Client: The target is the ATP-dependent RNA helicase HrpA from Gammaproteobacteria.

Target sequence: MNDITVEIAQKVEEILTFTHTLNQRLKGKMDFTMAFALSDIKSQLSGLVYQGFVQKSGYHRLPDLLRYLQAIDKRIDKLAQDVNRDRAAMLRVEQVQQTYQQLLVKLLKSKPIPDEVAEIRYMIEELRVSLFAQQLGTKYQVSDKRILNLIQQF

Starting minibinder: MSDNSFTDFPLEFLDQILKYIIKDNSEEFQKALKAFRKALKERRNFREVFEIIEEFIDEDEDDDD

A model of the two together, with the target as the first chain:
Amino acid sequence: MNDITVEIAQKVEEILTFTHTLNQRLKGKMDFTMAFALSDIKSQLSGLVYQGFVQKSGYHRLPDLLRYLQAIDKRIDKLAQDVNRDRAAMLRVEQVQQTYQQLLVKLLKSKPIPDEVAEIRYMIEELRVSLFAQQLGTKYQVSDKRILNLIQQF
Amino acid sequence: MSDNSFTDFPLEFLDQILKYIIKDNSEEFQKALKAFRKALKERRNFREVFEIIEEFIDEDEDDDD
């Protein structure tokens, strides 16, 4: 096994372990004031780590996926302290997510989704890092306004 | 291009490990992960790692299929 293959395997192991830990944390949370945030997190997780995610995301994306999982962990840490702040940030992400889904539906009439459009999915994850776990840093400057403006160009 | 280590990466095997996360089977996940870590530590060749993981998982899977 070459050094790159070992690094990829180690990163996948980290991602799988962290996902398992997050799932256990989510099982232990049962507070009705947190229900929307927990549902949002479960939905996010199912879109990050799923059967075939390594190949679908690409090997170069794996460090980003781990950082997104770490951001979920930070969000859970803060959730009980300020549920209203979390809800406000969640609604900002939800608006962008819904607009992006509408773009994807529109483009289903055109066979291949452009690579630029496919990348917006990960821009939304960077937005989540900026809103819920700013201390981890984002790969680039991101905002809901910038993503919405980009979506309108298609 | 076609014969690099990325084509030999054990994607199917990792998907099998992932099924224990999805089904919330913590005990089987920990066993599979332990096997994965051991194989990586003792073998640095992708093919050897895959063989070790596949053999270890087969020994620990349920036999009632």
């Amino acid at each position: 096994m070459n050094d790159i293959t070992v690094e990829i395997a180690q990163k996948v192991e980290e991602i799988l372990t962290f996902t398992h830990t997050l799932n256990q944390r989510l099982k232990g949370k049962m507070d009705f004031t947190m229900a929307f945030a927990l549902s949002d997190i479960k939905s996010q997780l199912s879109g990050l780590v799923y059967q075939g995610f390594v190949q679908k995301s690409g090997y170069h994306r794996l460090p980003d996926l781990l950082r997104y999982l770490q951001a979920i962990d930070k969000r859970i840490d803060k959730l009980a302290q300020d549920v209203n702040r979390d809800r406000a940030a969640m609604l900002r992400v939800e608006q962008v997510q819904q607009t992006y889904q509408q773009l994807l539906v529109k483009l289903l009439k055109s066979k291949p989704i452009p690579d630029e459009v496919a990348e917006i999915r990960y821009m939304i994850e960077e937005l989540r890092v900026s809103l819920f776990a700013q201390q981890l840093g984002t790969k680039y400057q991101v905002s809901d306004k910038r993503i919405l403006n980009l979506i309108q160009q298609f | 291009m076609s014969d690099n280590s990325f084509t030999d990466f054990p994607l199917e095997f990792l998907d099998q490990i992932l099924k224990y996360i999805i089904k919330d089977n913590s005990e089987e996940f920990q066993k599979a992960l332990k096997a994965f870590r051991k194989a990586l530590k003792e073998r640095r060749n992708f093919r050897e790692v895959f063989e070790i993981i596949e053999e270890f998982i087969d020994e620990d899977e349920d036999d009632d299929d």

Consultant: All structures and outcomes here are computed predictions, and none has been tested by experiment.

Client: What does S5P+L18I+L40W do to the binder?

Consultant: The modelled interaction gets much stronger, making this candidate the working design. S5 only grazes the target, whereas P5 rests on its I8 and Y59. I18 keeps target Y50 and F53, trading L16 and V49 for Q51. W40 keeps target A9 and exchanges M1 for V6 and Q10. Better nonpolar coverage may explain the gain, though no single edit can take the credit.

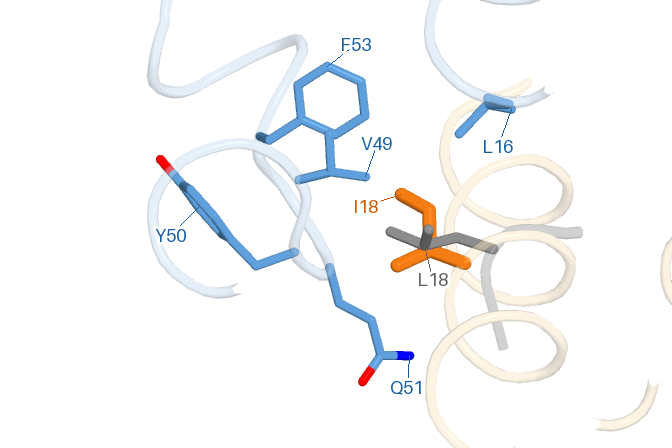
L18I beside target L16, V49, Y50, Q51 and F53, with the old side chain gray, the new one orange and target residues blue. Only one of the repeated predictions is pictured each time, with dashes for its possible hydrogen bonds; the text goes by what most predictions agree on, which may be fewer bonds.

Client: What about N4D+F6I+F46L?

Consultant: Predicted binding is greatly reduced. Binder F6 spans target I8, V54, Q55, G58 and Y59, and the smaller isoleucine loses I8. Position 4 stays off the interface, while L46 adds target M1. Binder D15 also loses its backbone hydrogen bond to target Q51.

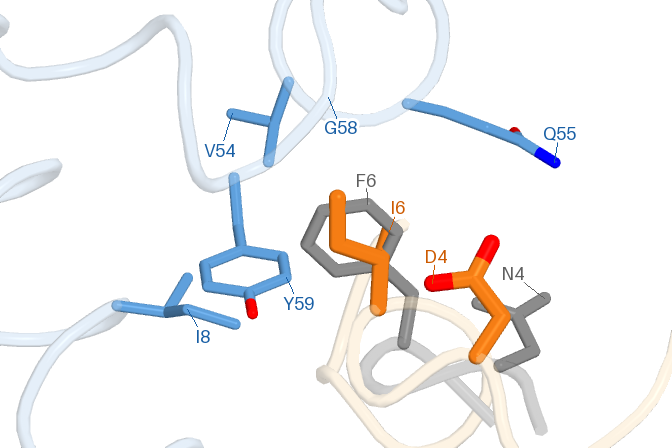
F6I and N4D, with target I8, V54, Q55, G58 and Y59.

Client: And D15N+D24Q+S26D?

Consultant: That is computed to be unfavorable. In the binder's first helix, N15 gives up hydrogen bonds to target Q51 and G52. In the following loop, neutral Q24 loses the salt bridge to target K27. D26 gains a hydrogen bond to target H20, apparently too little compensation.

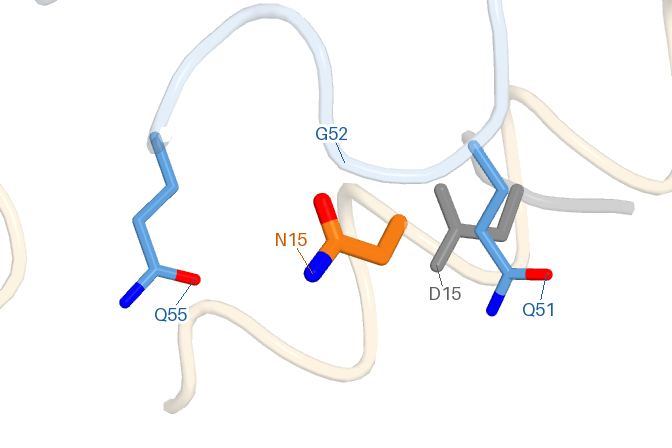
D15N beside target Q51, G52 and Q55.

Client: How does F6E+Q30V+F36L fare?

Consultant: It is far less likely to bind, by the model, and has no reliable placement. The edits remove the binder rings lying against target I8 and Y59 and against A9 and E13, while Q30 was only brushing target H20. Putting a charge on the largely nonpolar patch at I8 is plausibly costly.

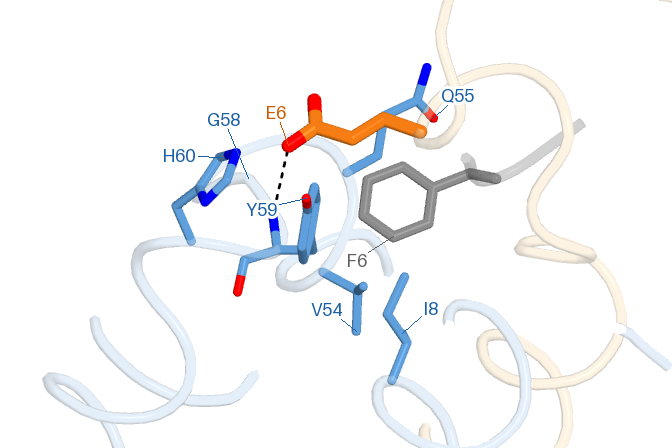
F6E beside target I8, V54, Q55 and Y59.

Client: What happens with F36Y+W40L+R43Q, in the second helix?

Consultant: The modelled interaction gets weaker. Y36 adds a hydrogen bond to the backbone of target A9, but L40 and Q43 both let go of target V6, and Q43 loses arginine's salt bridge to target D3. Those losses seem to outweigh the new bond.

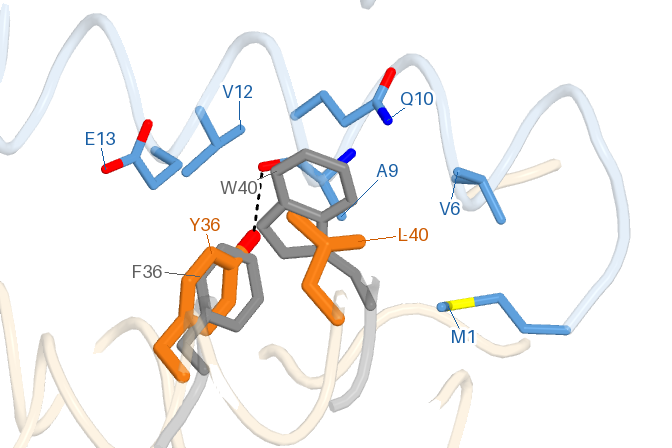
W40L and F36Y, with target V6, A9, Q10 and E13.

Client: And F9R+L33Q+W40F?

Consultant: This is predicted to be severely damaging, leaving the new contacts uncertain. In the working design, F9 covers target T5, I8 and A9, and L33 covers target E13, L16 and T17. Making both polar probably spoils that packing, though the smaller ring at binder position 40 may contribute.

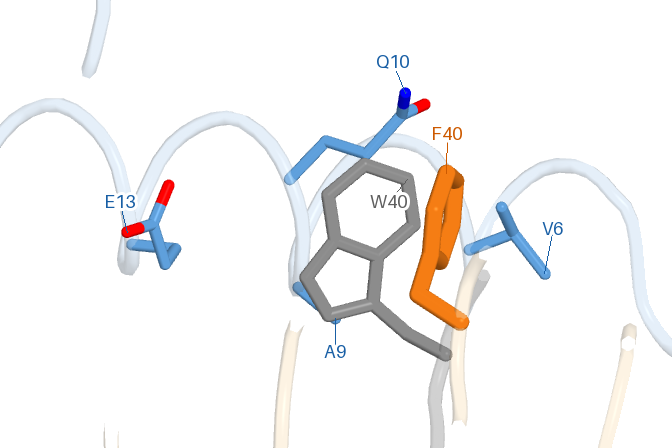
W40F beside target V6, A9, Q10 and E13.

Client: What comes of I18H+L33N+F36Y?

Consultant: Predicted binding is sharply reduced, and the binder finds no dependable position. I18, against target Y50 and F53, and L33, against target L16, both give way to more polar residues, so each helix presumably loses a hydrophobic anchor. The effect of Y36 cannot be separated out.

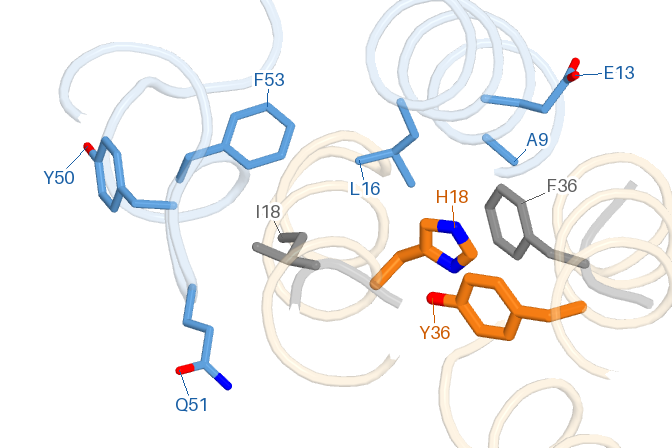
I18H and F36Y laid onto the earlier design's pose, with target A9, E13, Y50 and F53.

Client: How about I18W+I21T+D24W?

Consultant: It is computed to be highly unfavorable, with no trustworthy arrangement. Judging from the old contacts, W18 may crowd target Y50 and F53, T21 offers target L16 less nonpolar surface, and W24 cannot form the salt bridge with target K27.

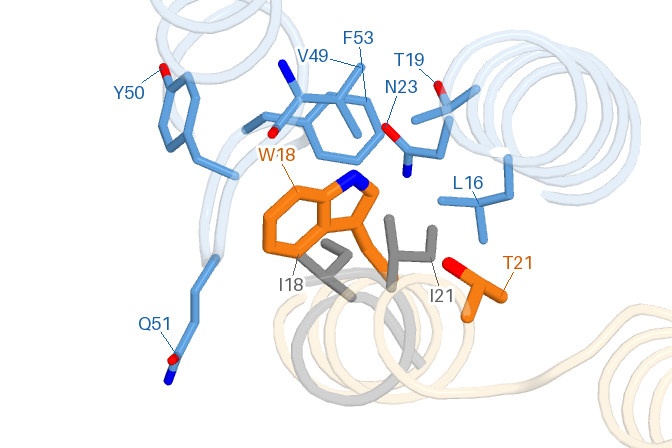
I18W and I21T, with target L16, T19, Y50 and F53.

Client: And L33Q+R37K+R44N?

Consultant: By the model, this candidate is much less likely to bind, and where it sits is unresolved. K37 keeps the charge that pairs with target E13, and R44 has no lasting contact to lose. That points tentatively to L33Q, which puts an amide beside target L16.

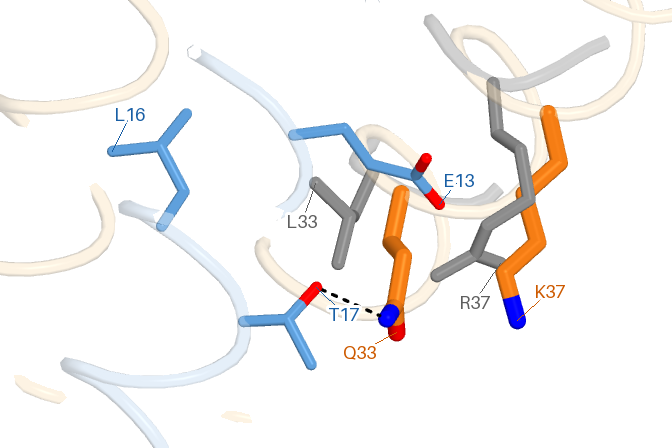
L33Q and R37K, with target E13, L16 and T17.

Client: What does L33I+W40I+F46R do?

Consultant: Predicted binding is improved, and this becomes the working design. I33 loses target T17 but keeps a nonpolar side chain against E13 and L16. I40 holds target A9 and Q10, swapping V6 for E13, and R46 leaves target T5. Elsewhere, binder R37 and R43 gain hydrogen bonds to target T17 and the M1 backbone respectively, which may reflect a better-seated second helix.

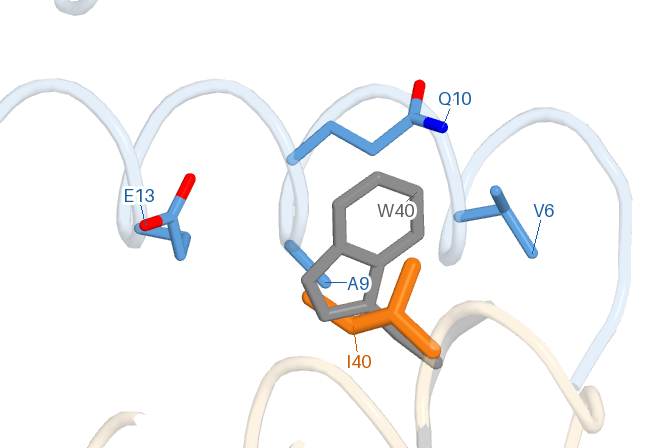
W40I beside target V6, A9, Q10 and E13.

Client: What about P5N+L14I+F29Y?

Consultant: The modelled interaction gets much weaker, and the binder shifts. N5 loses proline's contact with target Y59, while I14 keeps target V12 and adds A9. Y29 hydrogen-bonds to the backbone of target L16 but no longer packs against that residue, possibly a poor exchange on a hydrophobic surface.

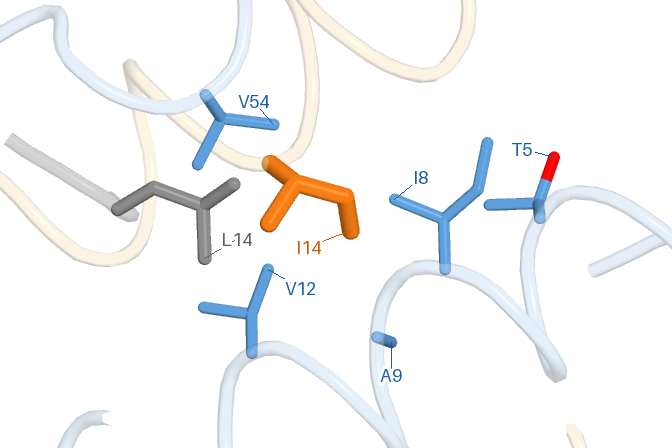
L14I with target I8, A9, V12 and V54, the old binder laid onto the new pose.

Client: And F6L+S26D+F36W?

Consultant: The combination is predicted to be advantageous and carries forward as the working design. L6 moves from target V54 and Y59 to I8 and A9. D26 keeps serine's hydrogen bond to target H20 and also lies against it. W36 retains target A9 and E13, reaches V12 and hydrogen-bonds to the A9 backbone. An indole offers both a broad face and a hydrogen bond donor, which may suit this spot, but the edits share the result.

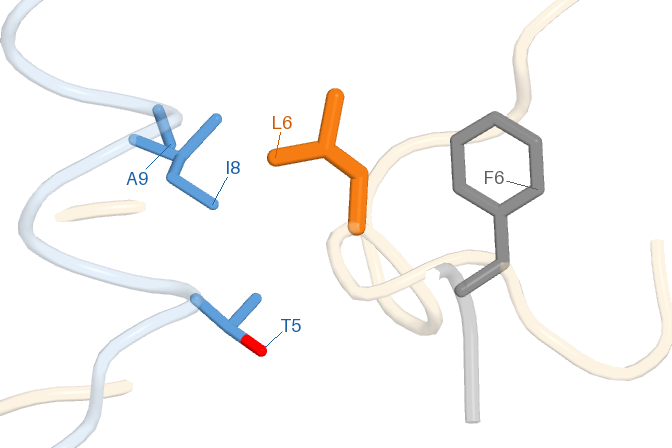
F6L with target T5, I8 and A9, the old binder laid onto the new pose.

Client: How does I22L+D24Q+R46L compare?

Consultant: Predicted binding is reduced. The binder shifts and L22 newly meets target V49 and Y50, while position 46 remains unengaged. Q24 again forfeits the salt bridge to target K27, suggesting that the negative charge is useful.

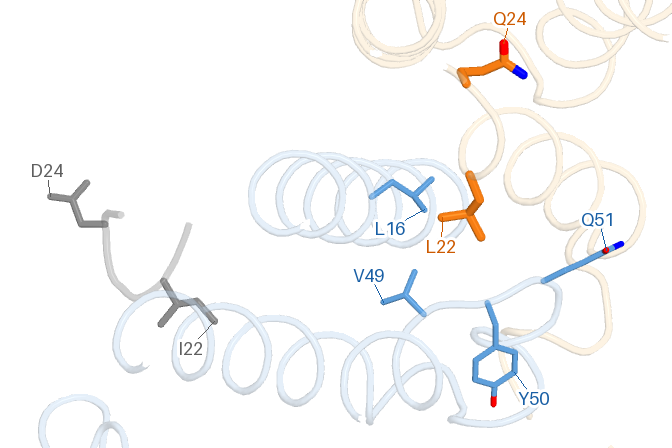
I22L and D24Q with target L16, V49, Y50 and Q51, the old binder laid onto the new pose.

Client: What about L11K+I21F+I22L?

Consultant: It is computed to be strongly unfavorable. K11 still touches target Q55, and L22 reaches target V49 and Y50. F21 keeps target L16 but loses T19 and the backbone hydrogen bond to N23. A ring may fit this end of the first helix less well than isoleucine.

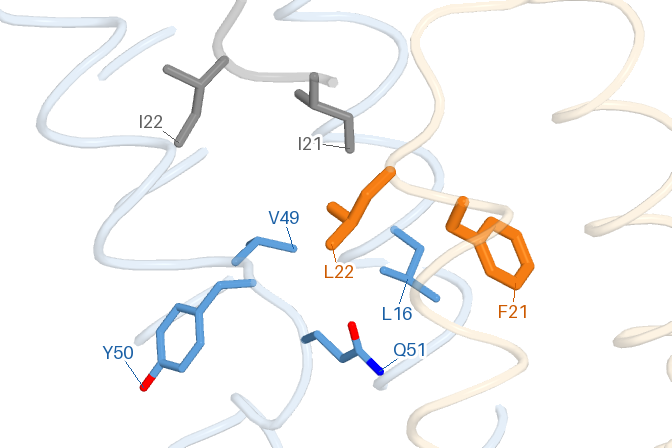
I21F and I22L with target L16, V49, Y50 and Q51, the old binder laid onto the new pose.

Client: And I21F+A39F+R43G?

Consultant: This one is less likely to bind, by the model. F21 again loses target T19 and N23. G43 gives up arginine's salt bridge to target D3 and its packing against T5 and V6. New contacts from F39 to target M1 and A9 apparently do not make up the difference.

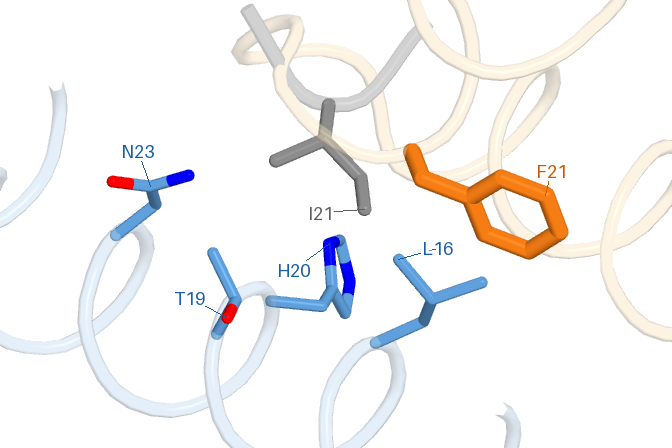
I21F beside target L16, T19, H20 and N23.

Client: What happens with F13L+I22L+R46L?

Consultant: The modelled interaction gets weaker. Binder positions 13 and 22 make no stable contact before or after, and L46 gains target T5, so the contacts do not explain the result.

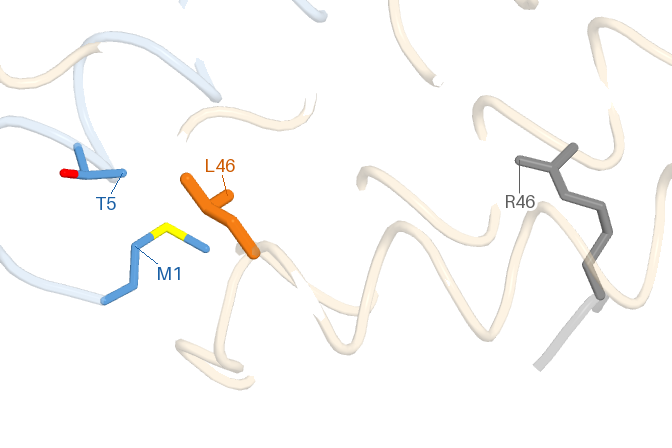
R46L with target M1 and T5, the old binder laid onto the new pose.

Client: How about F29Y+I33N+R47M?

Consultant: That is predicted to be very damaging. Y29 keeps target H20 but loses L16, N33 also leaves target L16 and only skims E13, and M47 loosens the contact with target M1. The second helix seems to need nonpolar side chains facing target L16.

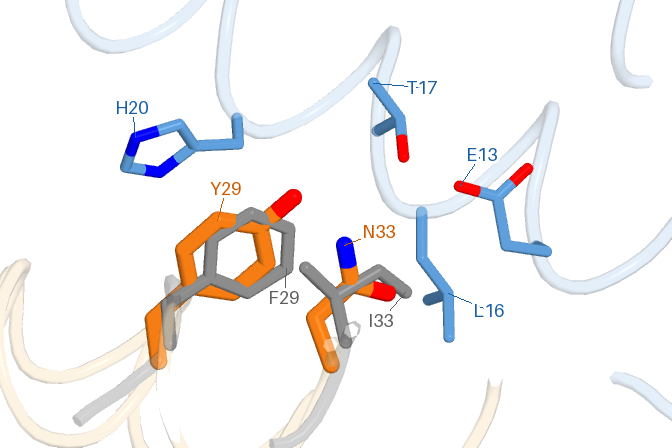
F29Y and I33N, with target E13, L16, T17 and H20.

Client: And F9V+I18H+K19S?

Consultant: Predicted binding is reduced. The shorter V9 no longer reaches target T5 and A9. H18 hydrogen-bonds to the backbone of target V49 and keeps Y50, but leaves Q51 and F53. S19 loses only a glancing contact with target Q51. Lost packing is the likeliest cost.

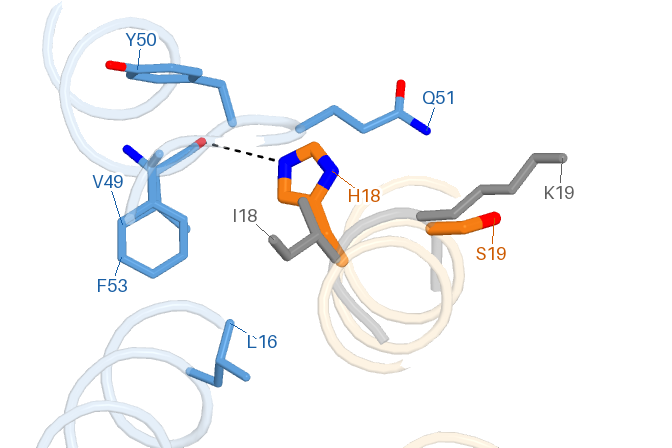
I18H and K19S, with target V49, Y50, Q51 and F53.

Client: Which design comes out best overall?

Consultant: The working design carrying S5P+F6L+L18I+S26D+L33I+F36W+L40I+F46R. Its predicted binding is greatly improved over the start, and its interface is modelled with confidence.

Final sequence: MSDNPLTDFPLEFLDQIIKYIIKDNDEEFQKAIKAWRKAIKERRNRREVFEIIEEFIDEDEDDDD

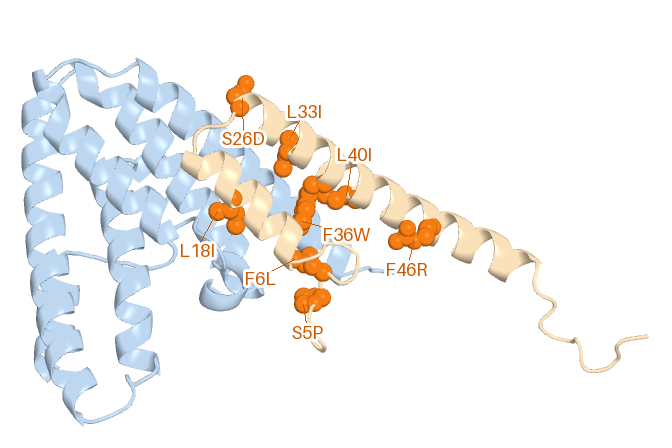
The whole final complex, with the target pale blue, the binder pale orange and side chains that differ from the start as orange spheres.

Client: What does this target want from a binder?

Consultant: The predictions favor nonpolar cover along target I8, A9, V12 and L16 and around Y50 and F53. The binder supplies it with P5, L6 and F9 in the leading loop, L14, I17, I18 and I21 in the first helix, and F29, I33, W36 and I40 in the second. Around that core they favor matched polar partners: binder D15 with target Q51 and G52, binder D24 with target K27, binder D26 with target H20, and binder R37 and R43 with target E13 and D3 respectively.

Because the edits come in groups, preferences at single positions are inferences. Still, the predictions favor keeping the charges at binder positions 15, 24 and 43, and avoiding polar residues at 33, rings at 18 or 21, tyrosine at 29 and the loss of phenylalanine at 9. They tend to favor a new hydrogen bond when the surrounding packing survives, as with binder W36, and to disfavor one gained at that packing's expense.